Redesigning a nanobody against a bacterial nucleotidyltransferase domain protein

The target is a bacterial polymerase beta nucleotidyltransferase domain-containing protein.

Target sequence: MTLLQRLDRERVERREALRLEVRQQLRDVLRRLNPASEVVIFGSVAEPFHFTETSDIDLALAAEPAGLSIYQLTGLLAEEMGRPVDVILLSECRFRDRILEEGELWTLPR

Starting nanobody, numbered sequentially along the chain: QVQLQESGGGLVQAGGSLRLSCAVSGSFSSIDLMGWYRQAPGKQREFVASISSGGATTYRDSVKGRFTISRDNAKNTVYLQMNSLKPEDTAVYYCNAQVYLSNSPVRGHEYWGQGTQVTVSS

Folding the sequences together gives this model.
């Protein structure tokens, strides 16, 4: 294995560890904020080996979050996570079927 | 509704071998990706190996050539054959599976096992 091949694989492994860490932090924040009983994560955060240091977090909700606007939720999540967070409503999204097909469902306890 | 049960961990001398197993039980329609992660005390959980339903495998660089992941789709079980074990392989090993539930519109549902301890002594 060449030096360049080894350095690239180490970078990929570090990024996968980052994805797992970000997912755990996101679960903790979402449980505390409790914006909905279910959320769907999608994009690179849901895909093994595709999340990087510059990746955004993508979330989908079935309906408006409880007690705050989607803009307020997005801002709170971005602040807590230290990276951009995109929050969409499935009812208003023309990509809904693709998000559900490729996404990952998280059930949040009450 | 879905449970993952690891087995096969233990104490082994450096250079030795262990075989981990993880059986998936409960109510589901199919299992897409299965894999192994590990976590040493005070460290982040890290990827070890994964295997798709079609048999495609991916390995952490430091275990390539020493570890082999395989799966038995009829038993809904994933295996990790660990050879040439080193003290730095000491960790709790976690089974992970992405499962499709027939009553859910969302493809991915992630489940984790409780972990099994692997300790490699010098």
């Amino acid at each position: 294995m060449t030096l360049l091949q080894r350095l690239d694989r180490e970078r990929v492994e570090r990024r996968e560890a980052l994805r797992l860490e970000v997912r755990q932090q996101l679960r903790d924040v979402l449980r505390r904020l409790n914006p909905a009983s279910e959320v769907v994560i999608f994009g690179s955060v849901a895909e093994p080996f595709h999340f990087t240091e510059t990746s955004d977090i993508d979330l989908a909700l079935a309906a408006e979050p409880a007690g705050l606007s989607i803009y307020q939720l997005t801002g709170l999540l971005a602040e807590e996570m230290g990276r951009p967070v995109d929050v969409i409503l499935l009812s208003e999204c023309r990509f809904r079927d693709r998000i559900l097909e490729e996404g990952e469902l998280w059930t949040l306890p009450r | 509704q879905v449970q993952l049960q690891e087995s096969g961990g233990g104490l082994v001398q450096a250079g030795g071998s262990l075989r981990l197993s993880c059986a998936v039980s409960g109510s589901f329609s199919s299992i897409d990706l299965m894999g192994w992660y590990r976590q040493a005390p005070g460290k982040q959980r890290e990827f070890v190996a994964s295997i798709s339903s079609g048999g495609a495998t991916t390995y952490r660089d430091s275990v390539k050539g020493r570890f082999t992941i395989s799966r038995d789709n009829a038993k809904n079980t994933v295996y990790l054959q660990m050879n040439s074990l080193k003290p730095e392989d000491t960790a709790v090993y976690y089974c992970n599976a992405q499962v499709y539930l027939s009553n859910s519109p969302v493809r991915g549902h992630e489940y984790w096992g409780q972990g099994t301890q692997v300790t490699v002594s010098s």

Nothing here is measured in a lab: every structure and outcome is a computational prediction.

Would you expect G108->R/E110->M to help this binder engage the target? No, it is predicted to hinder engagement. Both positions lie in the binder's CDR3 loop, where G108 forms backbone hydrogen bonds with target G103 and L105, and E110 makes a salt bridge with target R27. Methionine cannot keep that charge pair, which may contribute, but the variant has no reliable pose to inspect. The starting design remains the baseline.

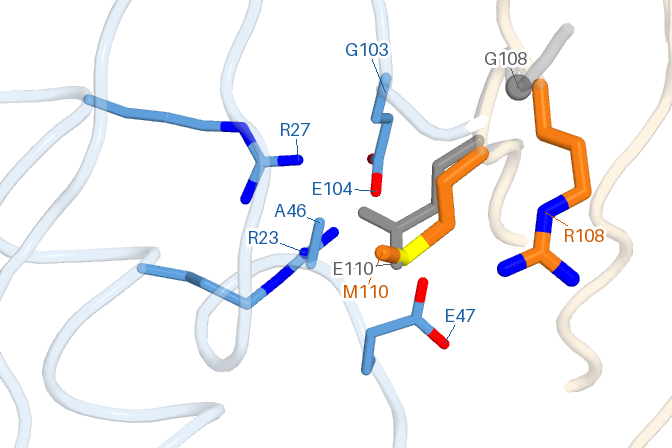
G108->R/E110->M on the earlier pose near target R27, G103 and E104, with old side chains gray, new ones orange and target residues blue. Here and below, any dashes link polar atoms that lie close in one sampled model; some don't hold up in repeat predictions, and the text doesn't count them.

Does R107->Y/G108->N/E110->H give a stronger binder, a weaker binder, or no change? Essentially no change is predicted, so the baseline stays. Binder R107 originally shares a backbone hydrogen bond with target L100, but the variant docks differently. Y107 and N108 only graze target T54 and T52, while H110 rests against target H50 and hydrogen-bonds to its backbone. The new contacts may offset the old ones.

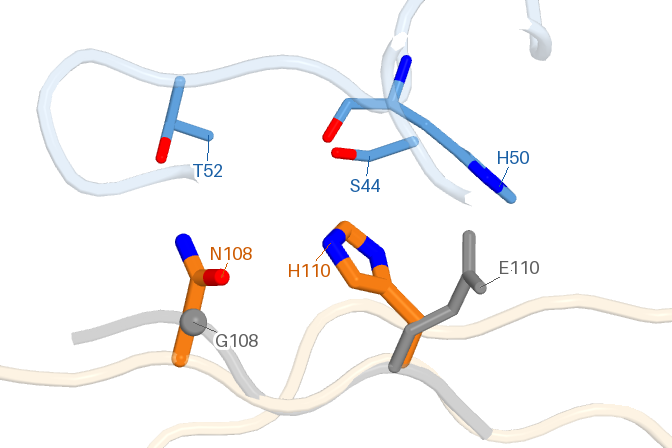
E110->H and G108->N near target S44, H50 and T52, with the old binder laid onto the new pose.

Is P105->S/E110->I bad news for binding? Yes, predicted binding suffers, and the pair is dropped. Binder P105, also in CDR3, only brushes target L100, whereas E110 has its bridge with target R27 to lose. Removing the acid is again a plausible cost, though the modelled pose is too uncertain to confirm it.

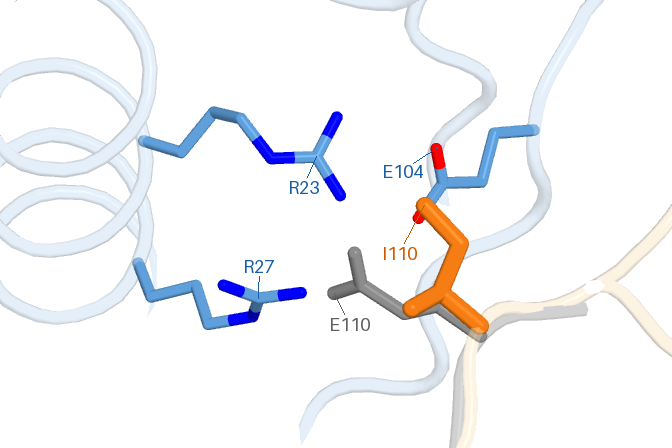
E110->I on the earlier pose near target R23, R27 and E104.

Would P105->R/V106->T count as affinity maturation? No, it erodes predicted affinity, and the baseline holds. Binder V106 nestles against target L100, E104 and L105. The variant cannot be placed with confidence, but a charge and a hydroxyl would probably suit those two leucines poorly.

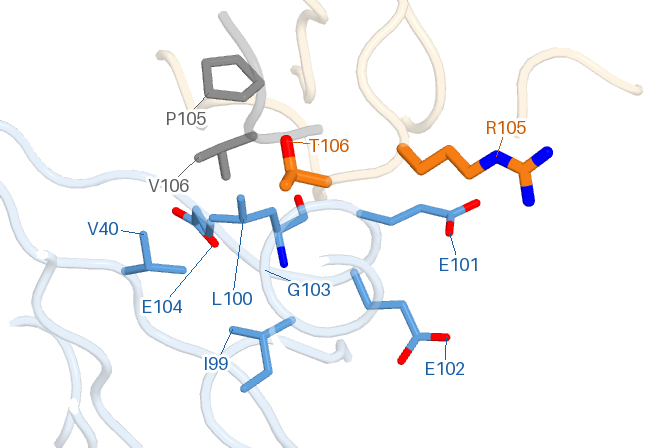
P105->R/V106->T on the earlier pose near target V40, L100 and E104.

Is P105->I/R107->K/G108->R worth making? Probably, yes: a large gain in binding is predicted, and this becomes the baseline. Binder I105 packs against target L100, which proline hardly reaches. K107 keeps the backbone bond to that leucine and leans on target E101, while R108 trades glycine's bonds for hydrogen bonds to the backbone of target A46 and E102.

The pose shifts, bringing binder L33, Y37 and K64 against target P48, E16 and R9, respectively, and breaking the bridge from E110 to target R27. Better hydrophobic contact and added positive charge near an acidic stretch may both help, but no single replacement can take the credit.

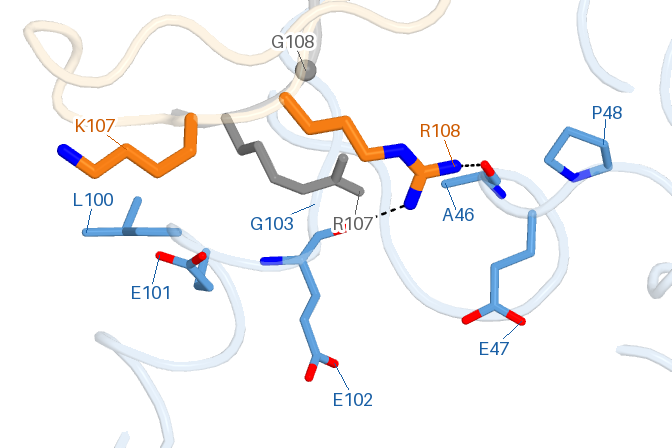
G108->R and R107->K near target A46, L100, E101 and E102.

What does Y100->R/R108->K do to affinity? It raises predicted affinity greatly, and both replacements are carried forward. In CDR3, binder Y100 scarcely meets target E101, whereas R100 hydrogen-bonds to its backbone and forms salt bridges with both E101 and E102. Binder K108 gives up arginine's hydrogen bonds, lies against target E102 and restores the backbone bond to target L105. Binder Q98 also gains a hydrogen bond to the backbone of target A46. Charge matching and backbone pairing plausibly act together.

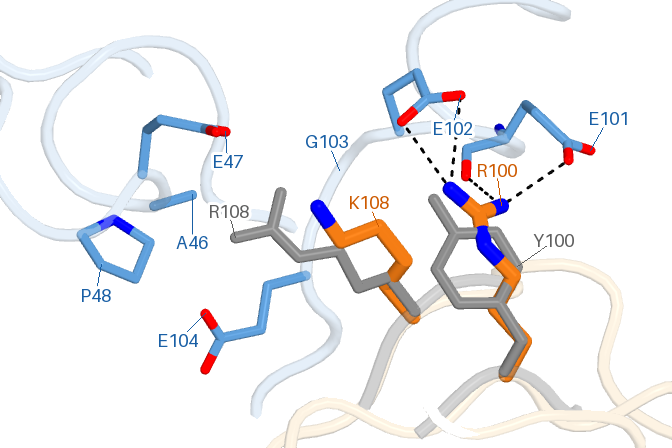
Y100->R/R108->K near target A46, E101 and E102.

Should K108->Y help the binder engage? No, it is expected to hinder engagement severely, so lysine stays. Tyrosine keeps the backbone bond to target L105 but lies against E104 instead of E102. Binder Q98 loses its bond to target A46, and R100 loses both links to target E101. The bulky, uncharged ring appears to unsettle the surrounding polar network.

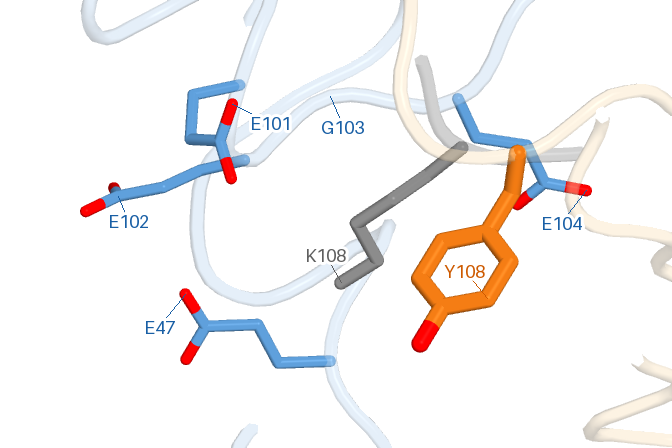
K108->Y near target E101, E102 and E104.

Where does T58->L/I105->W/K107->Y belong: stronger, weaker or unchanged? It is predicted to bind more weakly and is set aside. In CDR2, binder position 58 moves from target F49 to the helix residues E13, E16 and A17. W105 reaches target L90 and L105 as well as L100, and Y107 keeps lysine's contacts without its charge. As the pose shifts, binder F47 gains target L20, but L33 and Y37 let go of target P48 and E16. The added packing apparently does not repay what is lost.

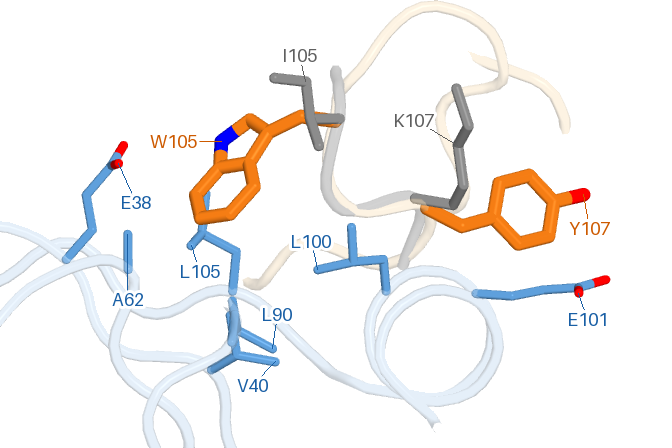
I105->W and K107->Y near target L90, L100, E101 and L105.

Does Q98->E/R100->Y/K108->G spell trouble for binding? Yes, computed binding suffers badly, and the baseline stands. The variant removes two positive side chains beside target E101 and E102, and puts an acid where binder Q98 meets target A46 and P48. No dependable pose emerges, so a poorer charge match is only an inference.

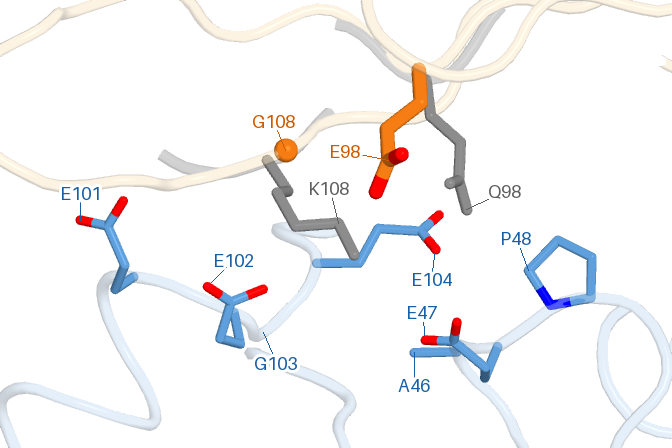
K108->G and Q98->E on the earlier pose near target A46, P48 and E102.

Is T58->V an affinity-maturing replacement? Yes, predicted affinity improves, and valine joins the baseline. Swapping threonine's hydroxyl for a methyl keeps the contact with target F49 and adds E16 and A17, suggesting that a small nonpolar side chain suits this spot. The pose also shifts: binder framework residues Y37 and R45 settle against target Q24, while L33 and Y37 leave target P48 and E16. The gain comes even though R45 now approaches the like-charged target R31.

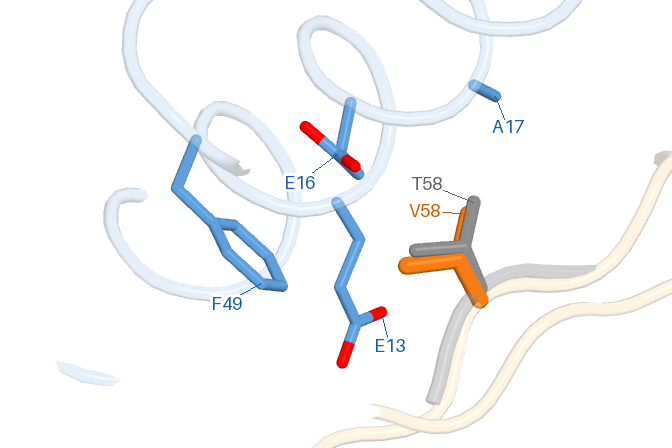
T58->V near target E16, A17 and F49, with the old binder laid onto the new pose.

Would Y59->W/I105->L/V106->L be worthwhile? Probably not: binding is predicted to fall steeply, and none is kept. Binder position 59 in CDR2 still only skims target A17, L105 still meets target L100, and L106 adds target V40 and L100 to valine's contact with target L105. These contacts do not explain the loss, though the beta-branched shapes of isoleucine and valine may matter to the loop.

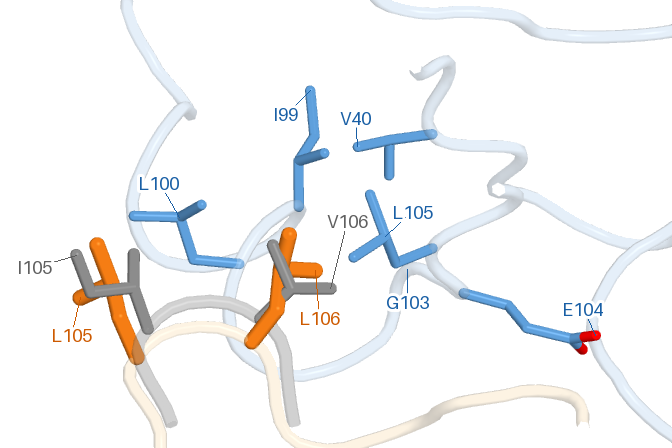
V106->L and I105->L near target V40, L100 and L105.

How does R100->Y/I105->P/K108->G affect affinity? It leaves predicted affinity about the same, and the baseline is retained. In the baseline's shifted pose, binder R100 has no stable partner, while K108 bridges to target E47, packs along E102 to E104, and bonds to the backbone of E102 and L105. In the variant, P105 nearly loses target L100, but Y100 hydrogen-bonds to target E101, G108 pairs with the backbone of target G103 and L105, and V106 gains target V40. These gains may compensate, so the two positive charges seem dispensable in this combination.

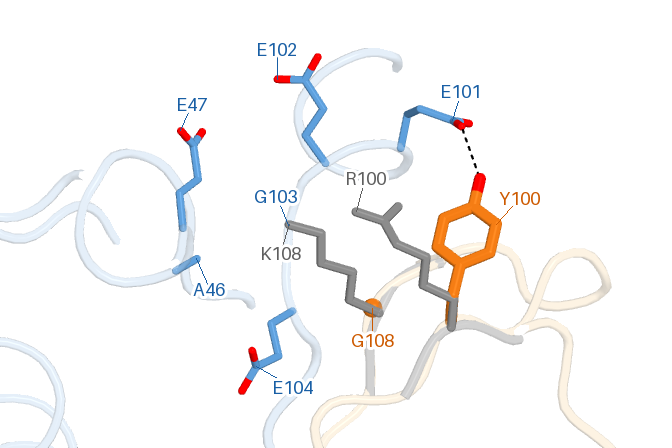
K108->G and R100->Y near target E47, E101, E102 and G103.

Would you expect A56->G/E110->Q to improve engagement? No, modelled engagement is far poorer, and both are discarded. Binder A56 in CDR2 touches target F49. E110 by now forms salt bridges with target R23 and R27 and both packs against and hydrogen-bonds to W106, despite the nearby acid E104. Glycine removes a methyl and glutamine a charge. Either could matter, and there is no trustworthy pose to consult.

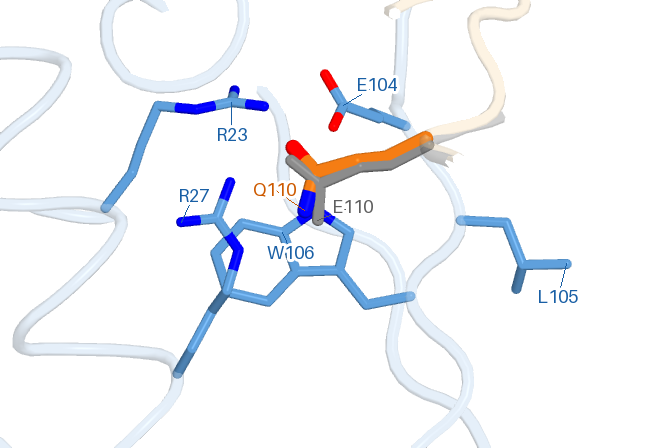
E110->Q on the earlier pose near target R23, R27 and W106.

Is the binder stronger, weaker or unchanged with A56->S/K107->R? Weaker, by prediction, so the baseline stays. Binder S56 loses alanine's contact with target F49, while R107 keeps lysine's contacts and adds a salt bridge to target E101. The pose shifts, with binder Y37 and R45 leaving target Q24, Y37 returning to target E16 and L33 to target P48. Losing the nonpolar contact may outweigh the new bridge, although neither replacement is tested alone.

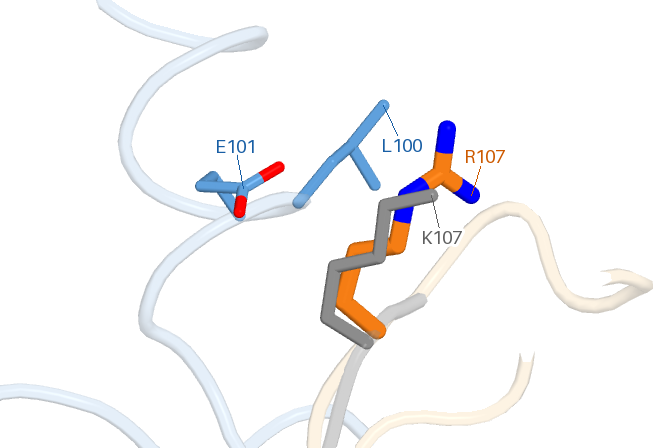
K107->R beside target L100 and E101.

Is I105->P bad news for binding? Yes, predicted binding drops sharply, and isoleucine stays. Proline loses the packing against target L100, and binder K108 loses its bridge to target E47. The same proline is tolerated alongside binder Y100 and G108, so its cost seems to depend on the rest of the loop. Perhaps a flexible glycine accommodates its rigid ring.

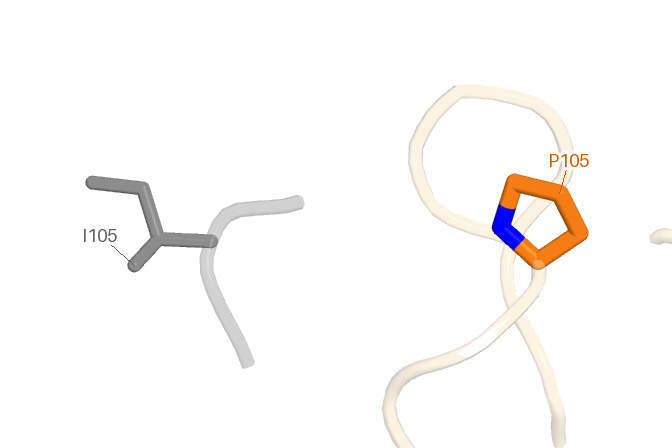
I105->P, with the old binder laid onto the new pose and no target residue near enough to draw.

Would S50->Y/V58->S mature affinity? No, this CDR2 pair greatly erodes predicted affinity and is not adopted. Binder Y50 packs against target L20, which serine only grazes, but S58 keeps just target E16, giving up A17 and F49. Binder L33 and Y37 gain contacts, while K108 loses its bond to the backbone of target E102 and its contact with G103. A polar residue at 58, extra bulk at 50, or both may be responsible.

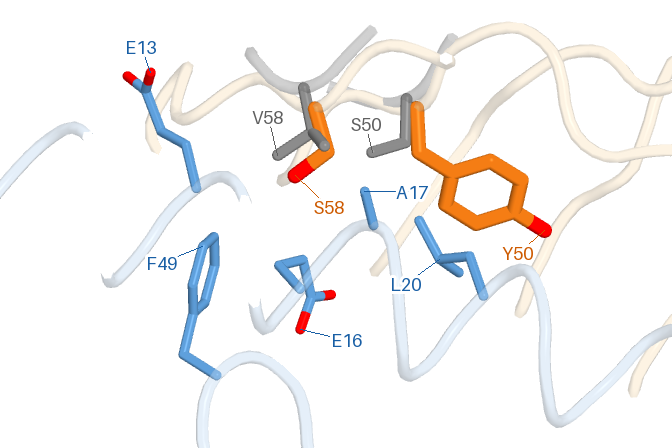
S50->Y/V58->S near target E16, A17, L20 and F49.

The best design overall carries T58->V/Y100->R/P105->I/R107->K/G108->K. Its interface is confidently modelled, and it is predicted to bind far better than the starting nanobody.

Final sequence: QVQLQESGGGLVQAGGSLRLSCAVSGSFSSIDLMGWYRQAPGKQREFVASISSGGATVYRDSVKGRFTISRDNAKNTVYLQMNSLKPEDTAVYYCNAQVRLSNSIVKKHEYWGQGTQVTVSS

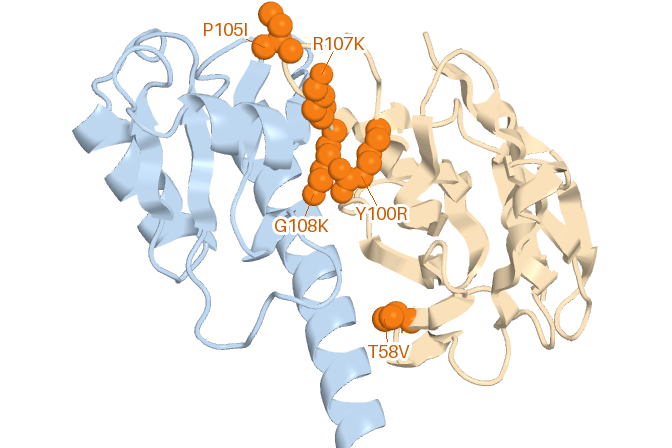
The final complex, with the target pale blue, the binder pale orange and side chains that differ from the start as orange spheres.

The predictions favor a CDR3 that pairs its backbone with target L100 and L105 through binder positions 107 and 108, with I105 and V106 covering those same leucines. Lysines at 107 and 108 suit the acidic surface of target E47, E101 and E102, while an acid at 110 complements target R23 and R27. Binder R100 arrives as part of a large gain but has no steady contact in the final pose. In CDR2, the predictions prefer small nonpolar side chains, A56 and V58, against target F49 and, for V58, the neighboring helix.

They disfavor tyrosine at binder position 108 and proline at 105 in the otherwise unchanged final loop. Less certainly, because the replacements come in groups, they also disfavor neutralizing E110, putting serine at 56 or 58, and swapping the beta-branched residues at 105 and 106 for leucine or, at 105, tryptophan. Extra contacts alone do not ensure better predicted binding, since a replacement can gain them locally while disturbing others across the interface.